# Shaping a minibinder against a bacterial CoA-binding domain protein

Our target was a bacterial CoA-binding domain protein, with this sequence: MFGAIGRRLDDEEMRRILAQCKAIAIVGLSPRAERDSNMVARYLQGAGYQIIPINPAEESILGQRCYPDLLSVPQHIDIVDVFRRPDAVGPIASQAVACGAGALWLQLGVSNQPAEDQARAAGLAVISDSCIKVEHMRLLGRANDALL

We began with this 93-residue minibinder: DEEEERFRELRRPPEFLLPEVRAYWRRRFRKLEREFEEGIREYERRLEEAEGDEEESEALLAQLEFYLEARRLSRENRRRYLRLFREIEEEER

Predicted complex (target, then binder):
């Protein structure tokens, strides 16, 4: 099942990833409500996903225990959602592969072609420079907005 | 060693008290190890076949190094989890 390797995911593939997902680790999730990462996390939580904050400076965000890195998370991660500078993506991709995540999702303004290529070659679905909230609203529907 | 202490300070997830959860993670670590070994073998083979093609060899080597790092991280993670699981199992006795 390597059809997504080396090419951009189409809407059907992306929809399947979001529909089958249960747990999303959010790297760079801020506790500040006005930050994009917090707004996106609130949306995803309202949509029924388990949010796993990856933030070394906080104990909890949005009622969820924080972990300092992906490898510290004591459960399976379906999507690694990244709000970090592009130069941080390489180590994050390595960790996502090492923990057996299914997808690497790089938010708006976040891309790193070498790391994306390496993660894809290792079997991960990779989305970049894209907002997971916007794509979820577009592909899976809008009933979830009422919870925020 | 600071990272190891931070992992222990995150407190035990309550699901690790369930033996079937610990068994799931043991199986998962074995699966990941197999997948990394397969990827490493595949890229070692491709690297041998690309002998003489400097550009292709460089790209293949970069991916092999990526797999080796992923396996290293996975093994470190497995060691932490297995130690925690043994501590829990000793306390149950």
């Amino acid at each position: 099942m390597f059809g997504a390797i080396g090419r951009r995911l189409d809407d059907e593939e992306m929809r399947r990833i979001l529909a089958q997902c249960k747990a999303i680790a959010i790297v760079g999730l801020s506790p500040r409500a006005e930050r994009d990462s917090n707004m996106v996390a609130r949306y995803l939580q309202g949509a029924g996903y388990q949010i796993i904050p990856i933030n070394p400076a906080e104990e909890s965000i949005l009622g969820q225990r924080c972990y300092p890195d992906l490898l510290s998370v004591p459960q399976h991660i379906d999507i690694v959602d990244v709000f970090r500078r592009p130069d941080a993506v390489g180590p994050i991709a390595s960790q996502a592969v090492a923990c057996g995540a299914g997808a690497l999702w790089l938010q708006l303004g976040v891309s790193n072609q070498p790391a994306e290529d390496q993660a894809r070659a290792a079997g991960l679905a990779v989305i970049s420079d894209s907002c997971i909230k916007v794509e979820h609203m577009r592909l899976l529907g809008r009933a979830n907005d009422a919870l925020l | 060693d600071e990272e190891e202490e931070r992992f222990r300070e995150l407190r035990r997830p309550p699901e690790f008290l369930l033996p079937e959860v610990r068994a799931y993670w043991r199986r998962r670590f074995r699966k990941l190890e197999r997948e990394f070994e397969e990827g490493i073998r595949e890229y070692e083979r491709r690297l041998e076949e690309a002998e003489g093609d400097e550009e292709e060899s460089e790209a293949l080597l970069a991916q092999l190094e990526f797999y080796l790092e992923a396996r290293r991280l996975s093994r470190e993670n497995r060691r932490r989890y297995l130690r925690l699981f043994r501590e829990i199992e000793e306390e149950e006795r």

Let's look first at the site. On the target, a helix carrying A93, S94, V97 and A98 offered mostly small side chains, with L71 on one side and a helix carrying Q118, A121 and A122 on the other. The binder laid its third helix across this surface, using Q63, F66, Y67, L73 and N77, among others. Its second helix and the preceding loop reached the target's loops at P74, Q75, H76 and G100.

The structures and the changes in binding were all computed, not measured in the lab. Each mutant was made from the running best and compared with it.

## R11Q and F66R

It would seem that R11Q with F66R left predicted affinity for the target far lower. Binder F66, in the third helix, had rested against target A93, S94, V97 and Q118, while binder R11, in the first, had only grazed target R65. The mutant could not be placed reliably on the target. A charged arginine is plausibly a poor substitute for a ring lying on alanine and valine, although the two mutations were not separated. The starting design remained the running best.

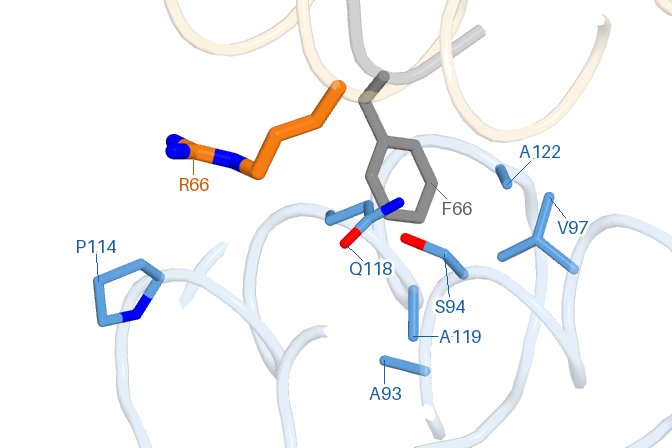
F66R is shown with the old side chain in gray, the new one in orange and target residues, including A93, S94, V97 and Q118, in blue. Dashes in these pictures mark polar contacts in a single prediction; some don't hold up in repeat predictions, and the text doesn't count them.

## L73F

Binding was modelled for L73F, which hurt it badly. In the third helix, the leucine had nestled among target L71, S94, Q95 and A98. With phenylalanine, no convincing complex emerged. Both side chains are hydrophobic, so the likely problem was shape: a broad, rigid ring may not fit where leucine did. The leucine stayed.

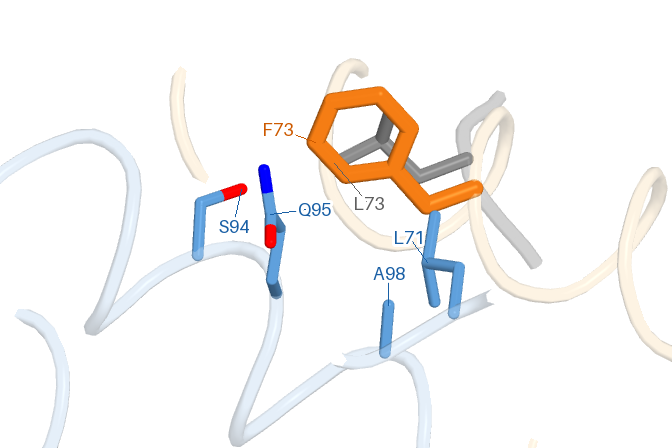
L73F is shown among target L71, S94, Q95 and A98.

## F66M and E69T

Had F66M and E69T been adopted, the target would have been held about equally tightly, according to the prediction. Methionine met the same target residues as the ring it replaced: A93, S94, V97 and Q118. A turn along the helix, threonine brushed target S94, much as glutamate had. This suggested that a flexible nonpolar chain could stand in for the aromatic ring at binder position 66. The running best did not change.

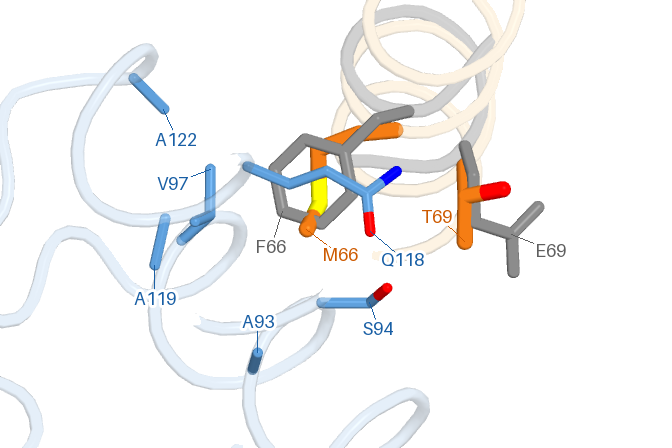
F66M and E69T are shown with target residues including A93, S94, V97 and Q118.

## E69D

With E69D, the modelled association of binder and target seemed to hold. Aspartate kept the negative charge on a shorter chain and, like glutamate, only skimmed target S94. Nearby in the third helix, binder A70 lost its contact with target V97, and binder L73 its contact with target Q95, at no evident cost. Position 69 appeared to be peripheral, and the mutation was not kept.

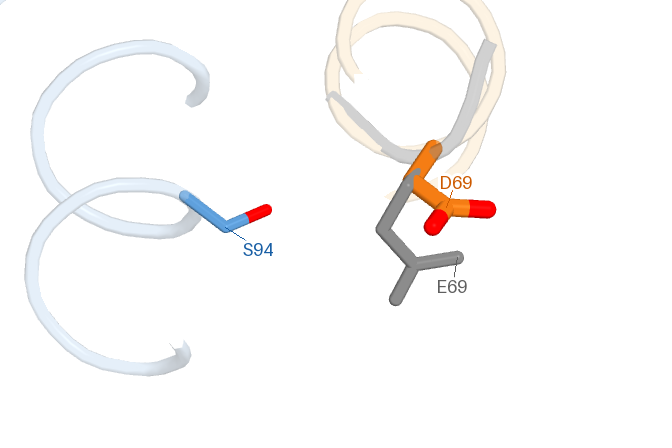
E69D is shown beside target S94.

## F7I, Y43M and F66Y

The mutant with F7I, Y43M and F66Y was predicted to be strongly affinity-lowering. Binder F7, in the first helix, had made only glancing contact with target S72, as had binder Y43, in the second, with target A121. F66 was much more involved, and tyrosine's added hydroxyl may have been hard to accommodate near target A93 and V97. But there was no dependable bound structure to inspect, and any of the three mutations could have contributed. None was carried forward.

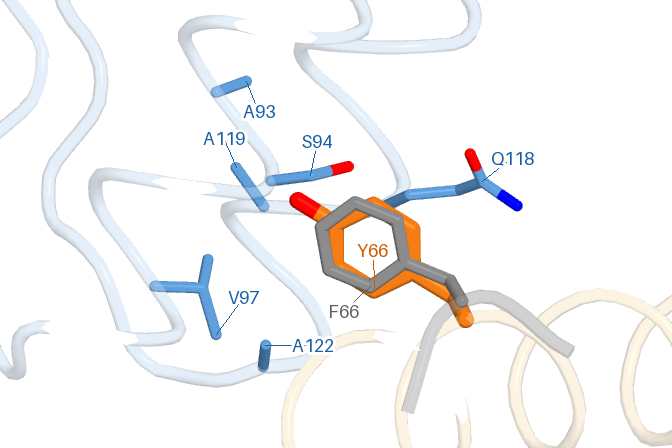
F66Y is shown against target A93, S94, V97, Q118, A119 and A122.

## L32V

It would seem that L32V left computed affinity lower. From the binder's second helix, leucine had reached target G100, whereas valine made no lasting contact with the target. Glycine has no side chain to meet a partner halfway, so the shorter valine probably could not span the gap. The running best kept its leucine.

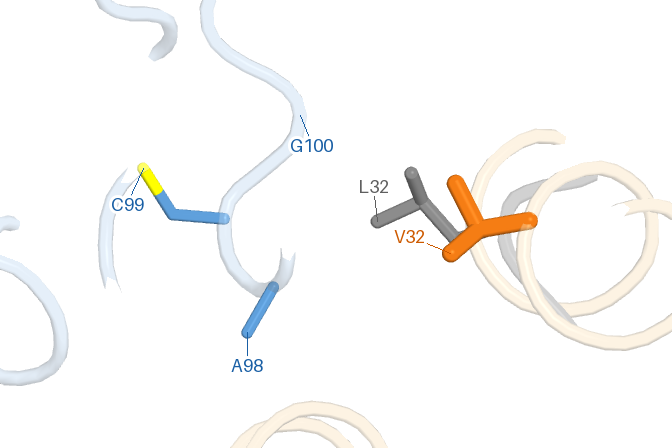
L32V is shown near target A98, C99 and G100.

## R11Y, F36Y and L73V

Binding was evaluated for R11Y, F36Y and L73V together, which were predicted to hurt it severely. Binder R11 had been at the fringe, by target R65. Binder F36, in the second helix, had leaned on target V97, and binder L73 had sat between target L71 and the helix bearing A98. The mutant gave no trustworthy arrangement with the target. A hydroxyl beside a valine, or lost reach at position 73, could each have spoiled the packing, but we cannot assign the blame. The set was dropped.

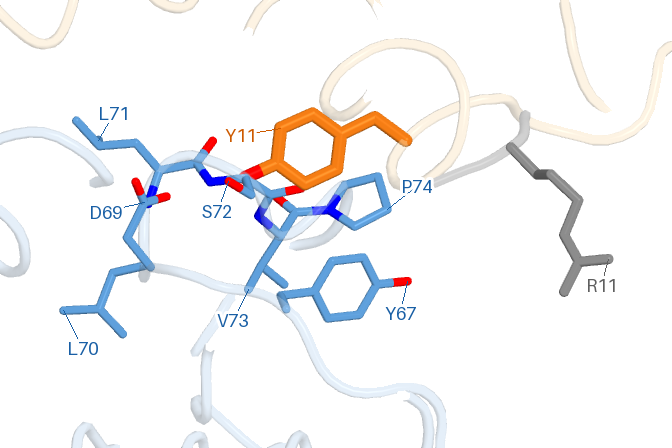
R11Y is shown near target Y67, L71, S72 and P74, with the mutant laid onto the earlier design's pose.

## E3L

With E3L adopted, the target was expected to be held more tightly. Yet neither glutamate nor leucine at this position, near the start of the binder's first helix, made a persistent contact with the target. The mutation removed a negative charge and added a nonpolar side chain, but the contacts did not explain the gain. This mutant became the running best.

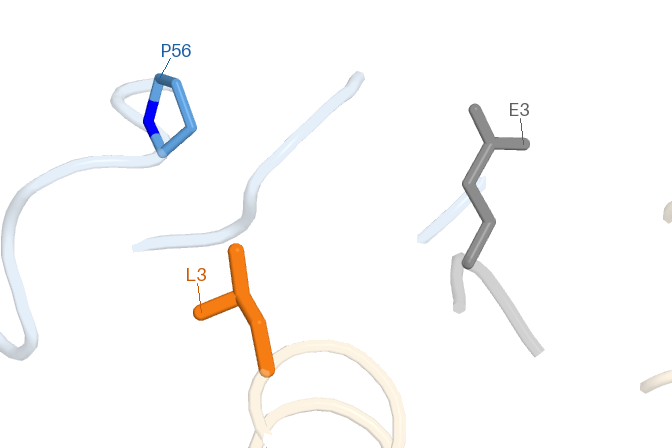
E3L is shown with target P56, with the old binder laid onto the new pose.

## E35R and N77R

With E35R and N77R, the predicted association seemed to improve. In the second helix, binder E35 had had no regular partner on the target, while R35 hydrogen-bonded to the backbone of target A122. In the third, binder N77 had simply rested on target L71. R77 lay against target L71 and C99 and hydrogen-bonded to the backbone of target V73, Q75 and C99. Meanwhile, binder L10 lost a backbone hydrogen bond to target R65, and binder W25 lost contact with target P74.

Arginine is long and rich in hydrogen-bond donors, which plausibly suited it to the target's exposed backbone carbonyls. The credit belonged to the pair, and both joined E3L in the running best.

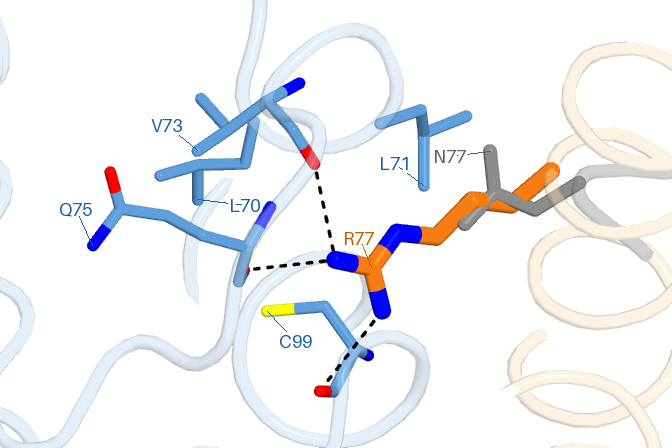
N77R is shown with target L70, L71, V73, Q75 and C99.

## Q63E and Y67R

The mutant with Q63E and Y67R was computed to be sharply affinity-lowering. In the third helix, binder Q63 had hydrogen-bonded to the backbone of target Q118 and lain against target Q118 and A121. Glutamate kept only the packing against Q118, and neighboring binder A62 lost its backbone hydrogen bond to that residue. Binder R67 preserved the tyrosine's contacts, bonding to the backbone of target A121 and touching target A122.

Unlike glutamine, a charged glutamate cannot donate a hydrogen bond to a carbonyl, so Q63E was the likelier cause, though it was not tested alone. Added contacts from binder A70 and S74 to target V97 and A98 did not compensate, and the pair was discarded.

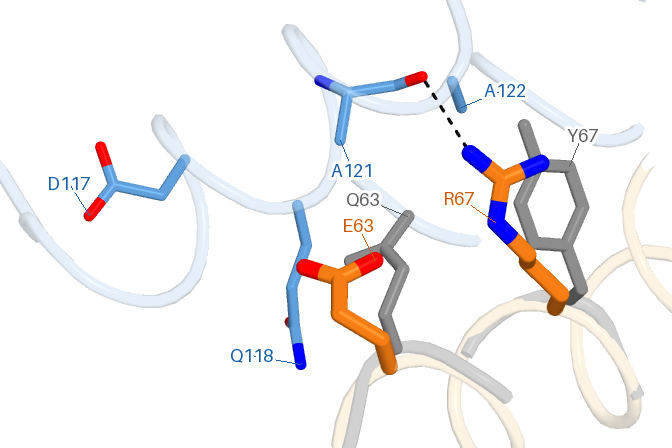
Q63E and Y67R are shown beside target D117, Q118, A121 and A122.

## R46A and F66Y

It would seem that R46A with F66Y left predicted affinity much lower. In the second helix, alanine gave up the contact that binder R46 had made with target F2. At binder position 66, tyrosine kept most of phenylalanine's partners but traded target A93 for A122. Some contacts appeared elsewhere, but binder L73 lost target S94, and binder R77 lost its bonds to target Q75 and C99 while gaining one to L71.

The hydroxyl may have shifted the ring and unsettled the third helix. That would fit the earlier mutant containing F66Y, although other mutations accompanied it both times. Neither change was kept.

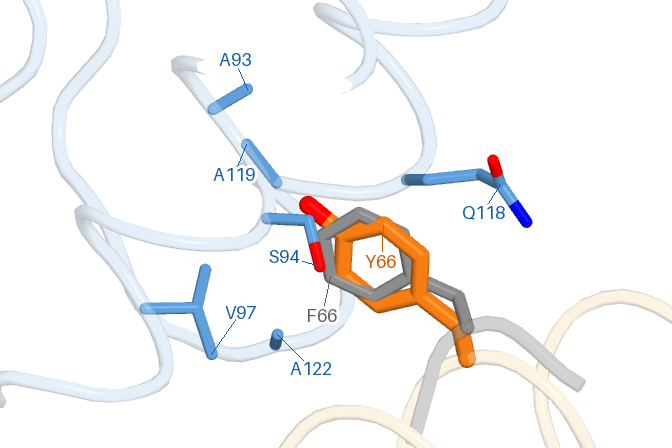
F66Y is shown among target A93, S94, V97, Q118, A119 and A122.

## R11E and Y81N

Binding was modelled for R11E with Y81N, which neither helped nor hurt appreciably. Binder E11 still only grazed target R65, despite now carrying the opposite charge. Late in the third helix, binder Y81 had hydrogen-bonded to the backbone of target V73 and Q75 and rested on target P74, and asparagine kept none of this. Those contacts may have been dispensable, or R11E may have offset their loss. The running best stood.

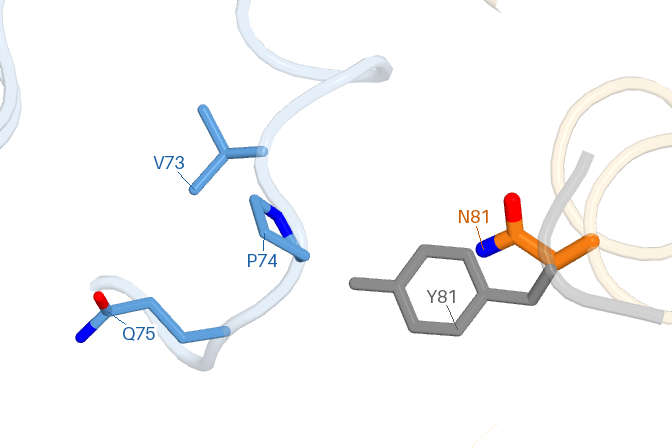
Y81N is shown near target V73, P74 and Q75.

## L32F

Had L32F been adopted, we would have expected the target to be held about as tightly as before. In the running best, binder L32 only brushed target A98 and G100, and the larger ring settled against target C99 and G100. Binder R77 also exchanged a backbone partner, target Q75, for target L71. Taken with L32V, this suggested that position 32 needed enough reach, with no reward for further bulk. Leucine was retained.

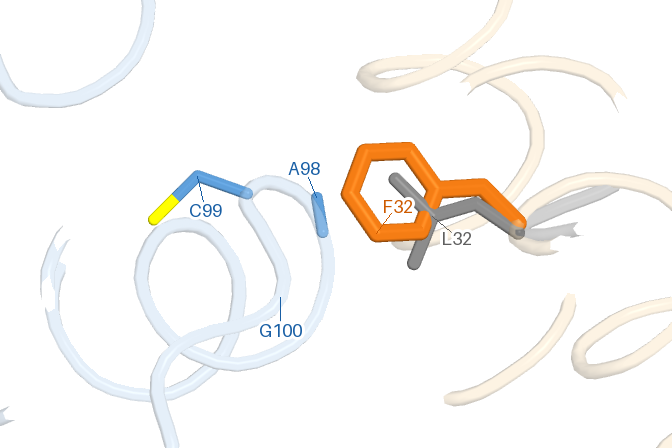
L32F is shown beside target A98, C99 and G100.

## A62M and E69N

With A62M and E69N, both in the third helix, the computed association seemed to hold. Binder position 62 bonded to target Q118 through the backbone, which methionine could do just as alanine had. Binder N69 remained in marginal contact with target S94. Elsewhere, binder W25 engaged target P74, and binder R77 swapped its bonds to target Q75 and C99 for one to L71. Neither new side chain appeared to add much, and the pair was left behind.

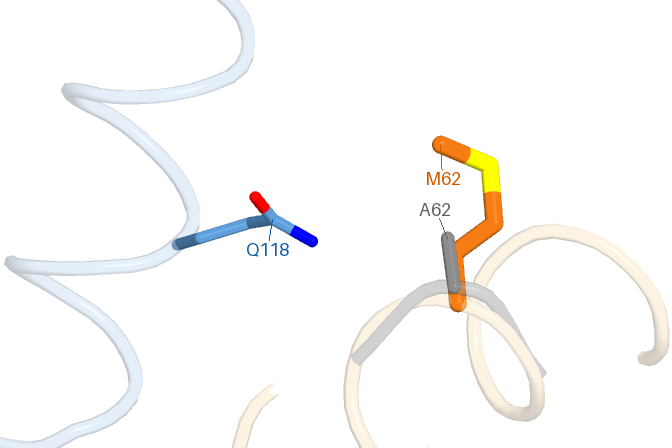
A62M is shown next to target Q118.

## L10I, W25F and Y67L

The mutant with L10I, W25F and Y67L was predicted to be affinity-enhancing. In the first helix, binder L10 had only skimmed target R65, whereas isoleucine sat against target P68. In the second, binder F25 kept the tryptophan's contact with target Q75 and added target P74. Binder E15 also gained a salt bridge to target R65 and contact with target P74, and binder Y24 a hydrogen bond to target H76.

There were losses too. Binder L67 gave up the tyrosine's hydrogen bond to target A121 and scarcely reached A122. Binder A70 left target A98, and binder R77 lost its bonds to target Q75 and C99. A closer fit around the target's prolines, whose rings suit nonpolar partners, may have outweighed all this, but no single mutation could be credited. All three were carried forward.

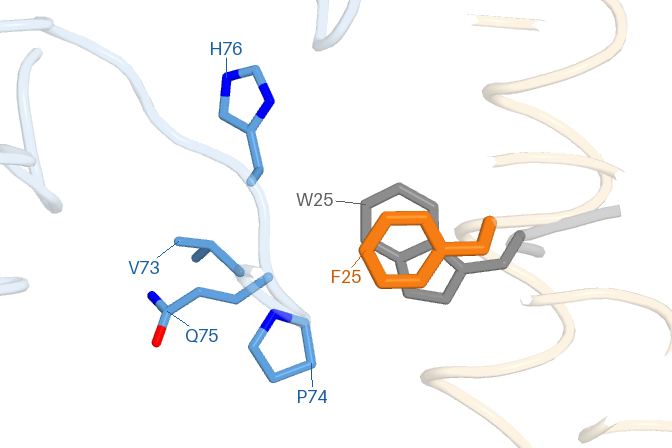
W25F is shown with target V73, P74, Q75 and H76.

## E3L, L10I, W25F, E35R, Y67L and N77R together

The best design overall carried these six mutations and was predicted to bind far better than the starting design.

Here is its sequence: DELEERFREIRRPPEFLLPEVRAYFRRRFRKLERRFEEGIREYERRLEEAEGDEEESEALLAQLEFLLEARRLSRERRRRYLRLFREIEEEER

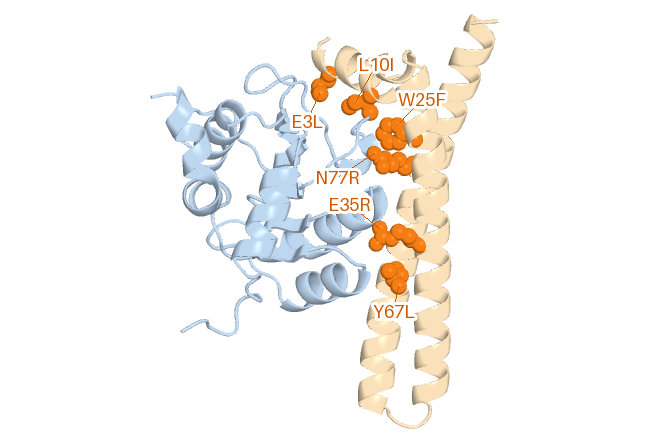
The whole final complex is shown with the target in pale blue, the binder in pale orange and the side chains that differ from the start as orange spheres.

So what did this target want from a binder? At the center, the predictions favored well-fitted nonpolar side chains against the target helix running through A93 to A98. That meant leucine at binder position 73 and phenylalanine at 66, where methionine was also tolerated. Binder F36 lay alongside them, and position 32 needed the reach of leucine or phenylalanine.

Around that center, they favored hydrogen-bond donors facing the target's backbone: glutamine at binder position 63, and arginines at 35 and 77, which arrived together. Near target P68 and P74, they favored binder I10 and F25, in combination with L67. Binder L3 helped for reasons the contacts did not reveal, while positions 62, 69 and 81 tolerated the substitutions tried.

As for what to avoid, the predictions spoke most directly against phenylalanine at binder position 73 and valine at 32. They also disfavored the combinations containing F66R, F66Y, Q63E, or F36Y with L73V. Taken together, they favored keeping the central packing snug and nonpolar, and placing polar side chains where they could reach the target's exposed backbone.